Designing a minibinder against ER membrane protein complex subunit 2

The surface this binder covers is made of helices and the loops beside them, with aromatic side chains lying among acidic and basic ones. It belongs to ER membrane protein complex subunit 2 from the BOP clade of grasses, and the binder is a helical protein of 69 residues. All structures here are models, and every effect on binding comes from a calculation, not an experiment.

Target sequence: MAAAATATAAAADDEARLLRLEEQAEHGGGGAWEYLCLVRKLRARRPDPVLRIGLELLNNSSARSRLASEQWTLYEQVAVAAMDCQRLDVAKDCIGVLSKKFPGSARVGKFFWISA

Starting binder: MSEAERLFLQFLESDGKEAEKLHKKMKKLVKKDPGNFDLIEKLYEANEDRATIIQEEYFNELKKIAEAQ

Structure prediction before any mutation:
């Protein structure tokens, strides 16, 4: 029940926390940004909830402005999730915003070609 | 490992105000010695898949400072 059980429990704790935050954020309980940060940290592949939760956050202008510079990371994360969900309309909108803010970005240029 | 490299690795795991503070420290190092940017650039290129749009923007600002010297 030693170190191996502890390591397995720690990994299960991270995944349980991710799913708990996901359910909380989808039901209006807050924690959307915390959830999105955890998805990136764990490199989790959950494009559908990321798209839903991310769009809700983007559409809340006061919450979005409180992110300050991190709002651009939110646009990028939503754009990628939208492409994974075949929502190219959403992806194009996010990439358009990023293109205006970062016109010289190689990352945004690459997304632009994929979404066109 | 140099101070520039150490700060950049911390920067990759940071966001918000922490990232801003680390960026300011890296700017000072690059202004002091543009060779620090060469070290940071190697690390950025090795970690490009992990970087975010904001980290790219901060990196590009360091590049401009190095080129201005």
């Amino acid at each position: 029940m030693a170190a191996a059980a502890t390591a397995t429990a720690a990994a299960a704790d991270d995944e349980a926390r991710l799913l708990r935050l996901e359910e909380q954020a989808e039901h209006g309980g807050g924690g959307a940004w915390e959830y999105l940060c955890l998805v990136r940290k764990l490199r989790a592949r959950r494009p559908d909830p990321v798209l839903r939760i991310g769009l809700e956050l983007l559409n809340n202008s006061s919450a979005r402005s409180r992110l300050a510079s991190e709002q651009w990371t939110l646009y990028e994360q939503v754009a990628v999730a939208a492409m994974d969900c075949q929502r190219l309309d959403v992806a194009k909108d996010c990439i358009g915003v990023l293109s205006k803010k970062f016109p010289g970005s190689a990352r945004v240029g690459k997304f632009f070609w994929i979404s066109a | 490992m140099s101070e520039a490299e150490r700060l950049f690795l911390q920067f990759l795991e940071s966001d918000g105000k922490e990232a801003e503070k680390l960026h300011k420290k890296m700017k000072k190092l690059v202004k002091k010695d543009p060779g620090n940017f060469d070290l940071i650039e190697k690390l950025y290129e090795a970690n490009e898949d992990r970087a975010t749009i904001i980290q790219e923007e901060y990196f590009n600002e360091l590049k401009k400072i190095a080129e201005a010297q």

Each variant is compared with the parent, the best design up to that point. Substitutions are always in the binder.

1. Q: What does Glu56Tyr do? In helix 4, Glu56 hydrogen-bonds to target Ser105 and rests against target Arg107. A: Predicted binding is about the same, and the parent stays. Tyrosine keeps the Arg107 contact but loses Ser105, and binder Glu48 loses its backbone hydrogen bond to Arg107. An aromatic ring lying against arginine may offset these losses.

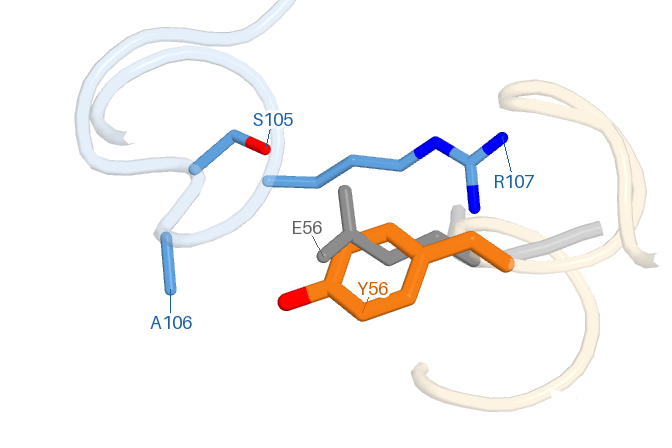
Glu56Tyr beside target Ser105, Ala106 and Arg107, with the old side chain in gray, the new one in orange and target residues in blue. Each close-up shows one of several predicted models, with close polar atoms joined by dashes; the text counts only contacts that most of the models share.

2. Q: Loop residue Thr52 leans on target Thr73, so how does Thr52His fare? A: It is predicted to be tolerated, with no real gain, and is not kept. Histidine holds the contact and adds a hydrogen bond to Thr73, which may only repay the cost of shedding water from the polar groups.

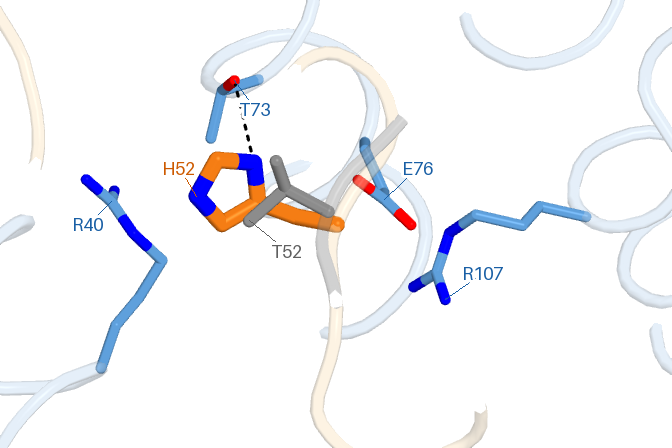
Thr52His with target Arg40, Thr73, Glu76 and Arg107.

3. Q: What follows from Ile53Lys? This helix 4 isoleucine nestles against target Trp72, Glu76, Phe102 and Arg107, and its backbone hydrogen-bonds to Glu76. A: Lysine is predicted to weaken binding and is dropped. The model cannot place this binder reliably. Although Glu76 offers an opposite charge, a charged tip probably sits poorly beside the aromatic rings.

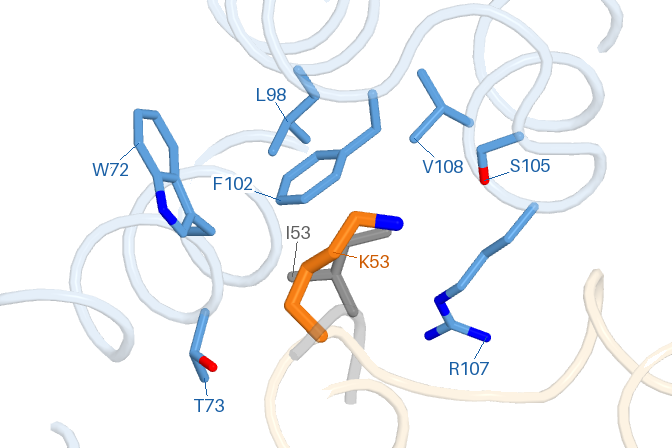
Ile53Lys among target Trp72, Thr73, Leu98, Phe102, Ser105, Arg107 and Val108.

4. Q: And Ile53Asn, which puts a small, neutral amide among the same neighbors? A: This is also predicted to impair binding, so isoleucine remains. The docking is again uncertain. With both a charged and a neutral polar residue faring worse, the site likely wants hydrophobic bulk.

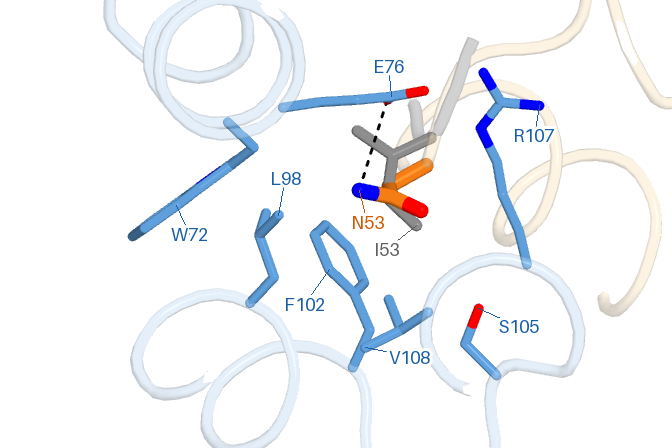
Ile53Asn among target Trp72, Glu76, Leu98, Phe102, Ser105, Arg107 and Val108.

5. Q: What happens with Ala51Asn, at a loop position whose backbone hydrogen-bonds to target Arg107? A: The substitution is expected to hurt and is set aside. No dependable complex emerges. A larger side chain might crowd the loop or change its shape, disturbing the backbone bond.

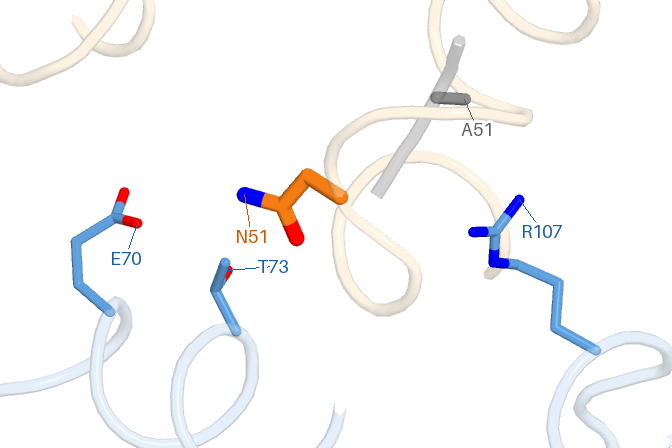
Ala51Asn, laid onto the parent's pose, with target Glu70, Thr73 and Arg107.

6. Q: Does Tyr58His matter, given that this helix 4 tyrosine has no lasting contact with the target? A: It makes little predicted difference, and tyrosine stays. Histidine does not engage the target either, consistent with a position outside the working interface.

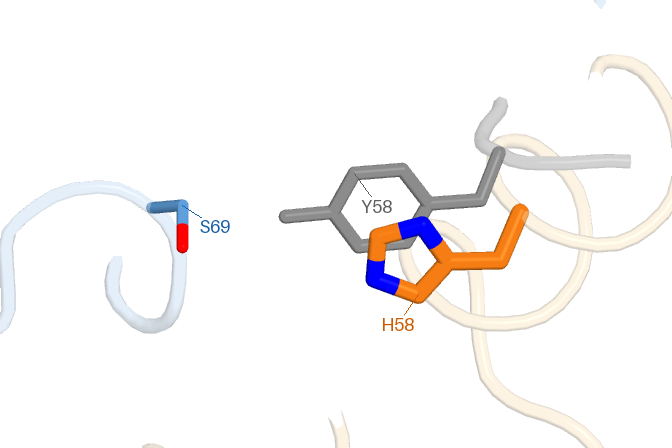
Tyr58His with target Ser69.

7. Q: Glu48, in helix 3, has a backbone hydrogen bond to target Arg107. What comes of Glu48Asn? A: The variant is predicted to bind about as well as the parent and is not adopted. Asparagine retains the bond, which makes sense for an interaction that uses the main chain.

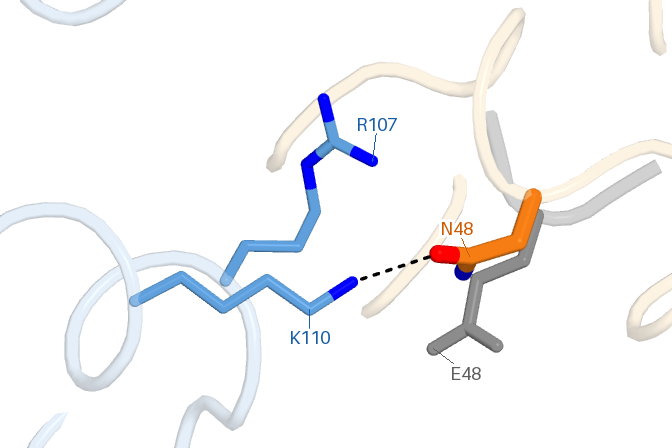
Glu48Asn near target Arg107 and Lys110.

8. Q: What about Glu56Gln, which swaps the acid touching target Ser105 and Arg107 for an amide of similar shape? A: It is predicted to be damaging, and glutamate is retained. The binder's placement becomes doubtful. Losing a negative charge near arginine may contribute, but cannot be the whole story, since neutral tyrosine is tolerated. Perhaps glutamine offers neither the charge nor a ring's broad face.

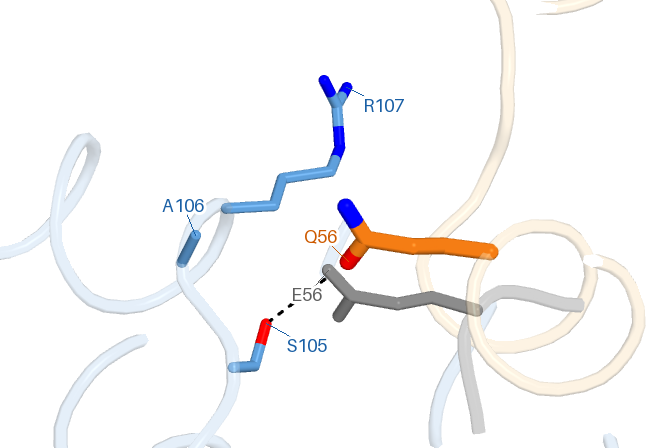
Glu56Gln beside target Ser105, Ala106 and Arg107.

9. Q: How does Thr52Asn change things in the loop, where threonine meets target Thr73? A: Asparagine is predicted to improve binding, and this variant becomes the parent. It only grazes target Thr73, Glu76 and Arg107, so its contacts do not explain the gain. Asparagine can adopt backbone angles that are awkward for threonine, which may help the loop settle.

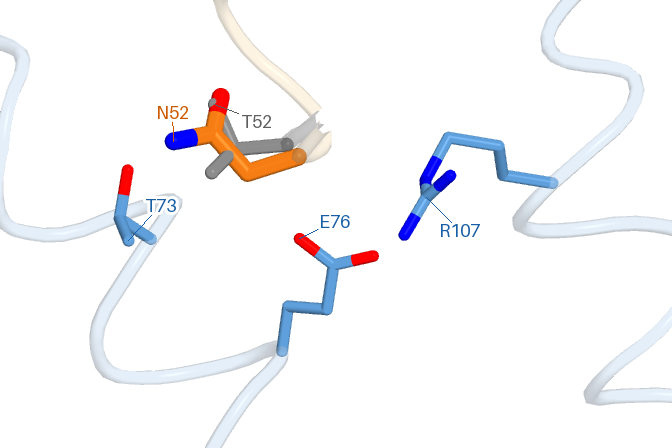
Thr52Asn with target Thr73, Glu76 and Arg107.

10. Q: What do Ala51Val, Asn52Phe and Glu56Trp do together? In the parent, the Ala51 backbone bonds to target Arg107 and Asn52 brushes target Thr73, Glu76 and Arg107. Glu56 hydrogen-bonds to target Ser105 and to the backbone of Ala106 and Arg107. A: The combination is predicted to bind worse and is discarded. The model finds no convincing arrangement. Extra bulk could strain the loop, and tryptophan cannot reproduce glutamate's hydrogen bonds, but no one substitution can be blamed.

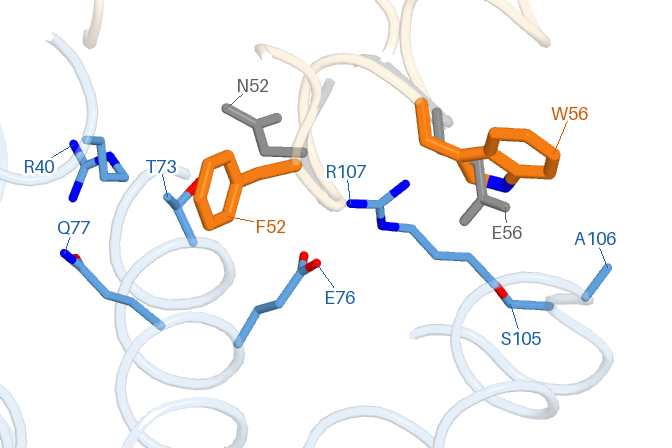
Glu56Trp and Asn52Phe with target Arg40, Thr73, Glu76, Gln77, Ser105, Ala106 and Arg107.

11. Q: What is the effect of Glu48Leu, Glu56Asp and Glu57Lys? Glu48 now has a salt bridge to target Lys110 alongside its backbone bond to Arg107. Glu56 grips target Ser105 through Arg107, and Glu57 lies against target Phe102. A: These are predicted to weaken binding greatly, so the parent stands. No trustworthy docking results. Removing one acid, shortening another and reversing a third plausibly spoils the match to this basic stretch of the target, though their separate shares are unknown.

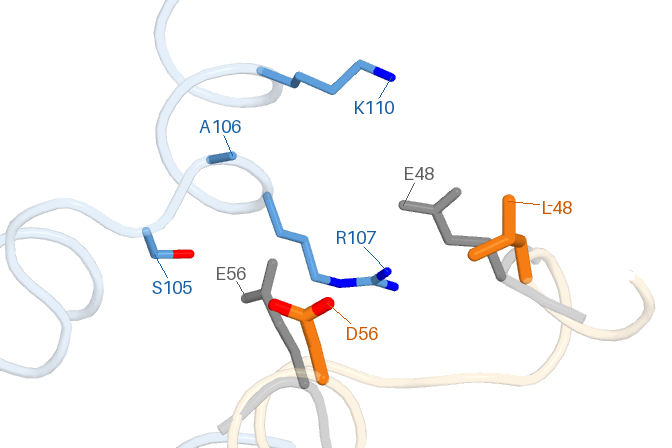
Glu56Asp and Glu48Leu with target Ser105, Ala106, Arg107 and Lys110.

12. Q: In this parent, helix 4 residue Ile54 rests on target Trp72. What does Ile54Met bring? A: Methionine is predicted to strengthen binding and is carried forward. It keeps Trp72 and also reaches target Ser69. Its longer, flexible side chain probably follows this surface more closely while staying hydrophobic.

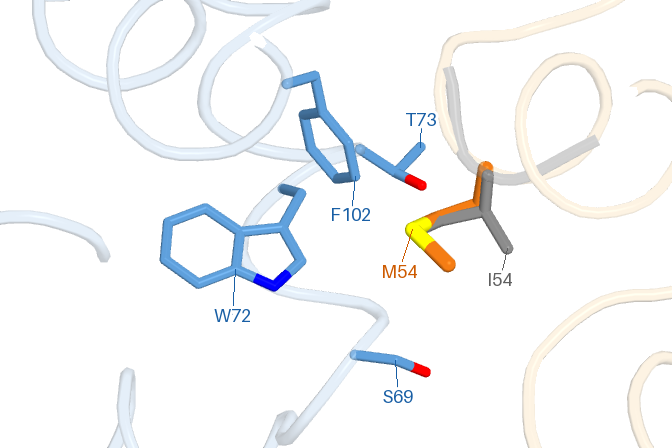
Ile54Met with target Ser69, Trp72, Thr73 and Phe102.

13. Q: How do Asp15Glu, Leu39Glu and Ala51Ser fare as a set? Loop residue Asp15 sits near the like charge of target Glu70, Leu39 in helix 3 has no regular target partner, and Ala51 bonds to target Arg107 through its backbone. A: The set is predicted to be advantageous, and all three enter the parent. Glu15 forms a salt bridge with target Arg40, though it remains near Glu70. Ser51 keeps the backbone bond and adds a side-chain hydrogen bond to Arg107, while Glu39 stays clear of the target. Either new interaction could help, but the credit cannot be divided.

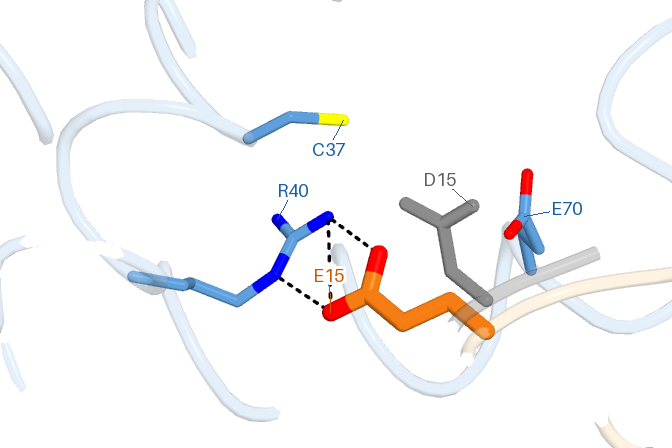
Asp15Glu with target Cys37, Arg40 and Glu70.

14. Q: What does Leu9Glu do in helix 1, where leucine makes no consistent target contact? A: It is expected to help, and it is kept. Glu9 has no such contact either, but binder Glu13 gains a salt bridge to target Arg43. The effect seems indirect, perhaps a small shift of the helix or a better overall charge match.

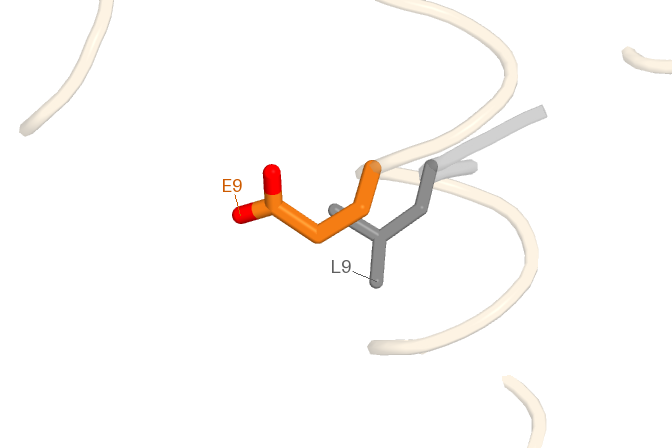
Leu9Glu, with no target residue close enough to be drawn.

15. Q: Glu15 lies against target Arg40 and forms a salt bridge with it, close to target Glu70. What results from Glu15Leu? A: Leucine is predicted to impair binding severely and is rejected. The model loses confidence in where the binder sits. Leucine removes any repulsion from Glu70, but can neither pair with nor hydrogen-bond to Arg40, which suggests that this spot needs a polar group.

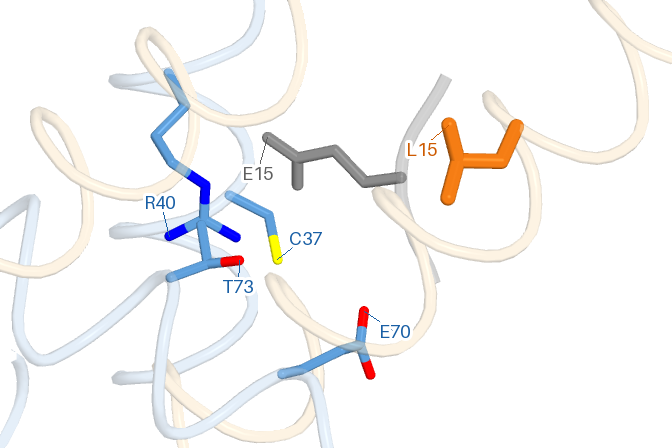
Glu15Leu, laid onto the parent's pose, with target Cys37, Arg40, Glu70 and Thr73.

16. Q: How does Glu48Tyr fare, now that Glu48 only skims target Arg107 and Lys110? A: Predicted binding hardly moves, and glutamate stays. The tyrosine settles against Arg107 without evident benefit. Together with the asparagine result, this points to a permissive position at the edge of the interface.

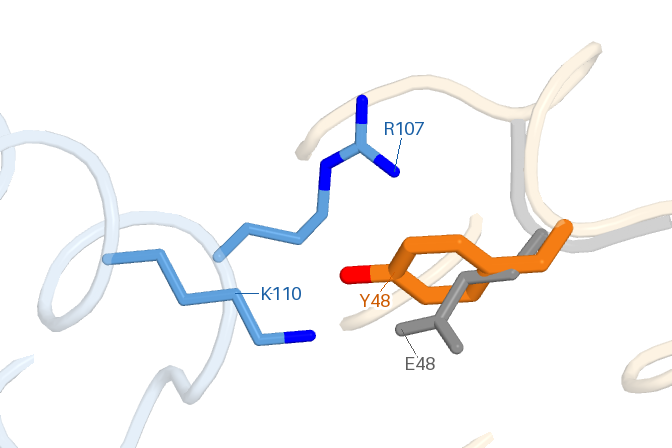
Glu48Tyr near target Arg107 and Lys110.

17. Q: What comes of Gln55Lys, at a helix 4 position with no persistent target contact? A: The variant is predicted to bind better and becomes the parent. Lysine does not engage the target, and binder Ser51 even loses its side-chain hydrogen bond to target Arg107. The contacts leave this gain unexplained.

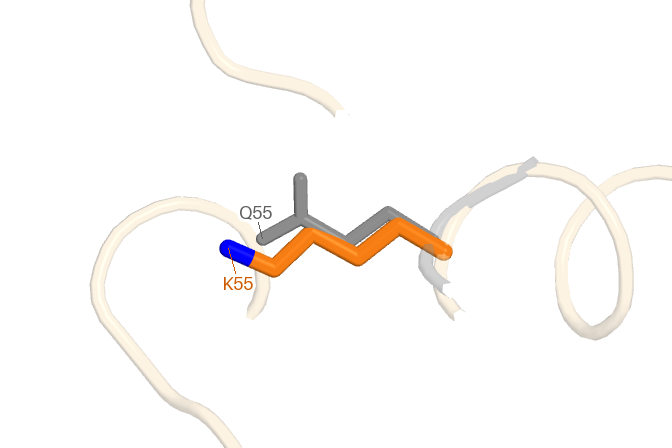
Gln55Lys, with no target residue close enough to be drawn.

18. Q: What do Glu15Gln, Glu20Gln and Glu57Asp do together? Glu15 pairs with target Arg40 near Glu70, Glu20 in helix 2 has no stable target contact, and Glu57 touches target Phe102. A: The trio is predicted to be roughly neutral, and the parent is retained. Gln15 lies against Arg40 and hydrogen-bonds to it and to the backbone of target Cys37. Gln20 just reaches target Ser69, and Asp57 keeps Phe102. Hydrogen bonds may stand in for the salt bridge, although the accompanying substitutions could mask a gain or a loss.

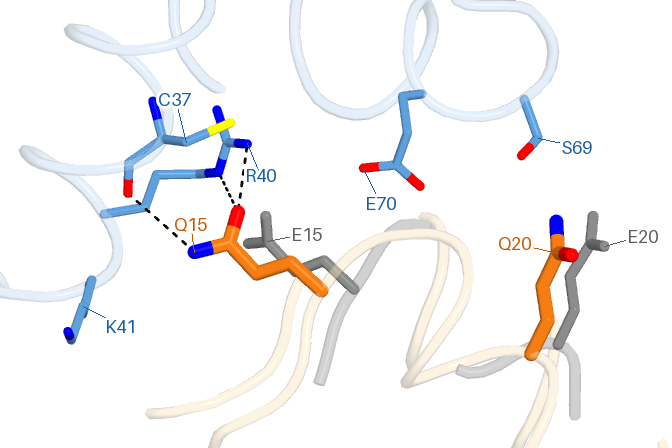
Glu15Gln and Glu20Gln with target Cys37, Arg40, Lys41, Ser69 and Glu70.

The best design overall is variant 17, which carries Leu9Glu, Asp15Glu, Leu39Glu, Ala51Ser, Thr52Asn, Ile54Met and Gln55Lys. It is predicted to bind far better than the starting design, and its interface is modelled with confidence.

Final binder: MSEAERLFEQFLESEGKEAEKLHKKMKKLVKKDPGNFDEIEKLYEANEDRSNIMKEEYFNELKKIAEAQ

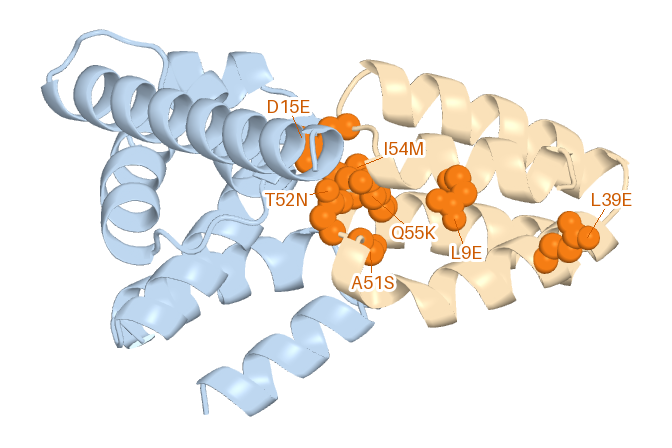
The whole final complex, with the target in pale blue, the binder in pale orange and the side chains that differ from the start as orange spheres.

What does this target want from a binder? The predictions favor a hydrophobic center on helix 4, with Ile53 against target Trp72 and Phe102, its backbone bonded to target Glu76, and Met54 spanning target Ser69, Trp72 and Phe102. Beside these, they favor Glu56 for hydrogen bonds to target Ser105 and the adjoining backbone, with tyrosine a tolerated alternative. Binder Glu57 adds further contact with Phe102.

In the preceding loop, the models prefer a small residue at 51, whose backbone bonds to target Arg107, and asparagine at 52. Position 15 appears to need a polar side chain that reaches target Arg40, such as glutamate or possibly glutamine. Glu9 and Lys55 are favored without steady target contacts, while positions 48 and 58 allow some variety.

The predictions argue against lysine or asparagine at 53, asparagine at 51, glutamine at 56 and leucine at 15. They also disfavor enlarging 51, 52 and 56 together, or changing the glutamates at 48, 56 and 57 at once in a way that strips negative charge from this face.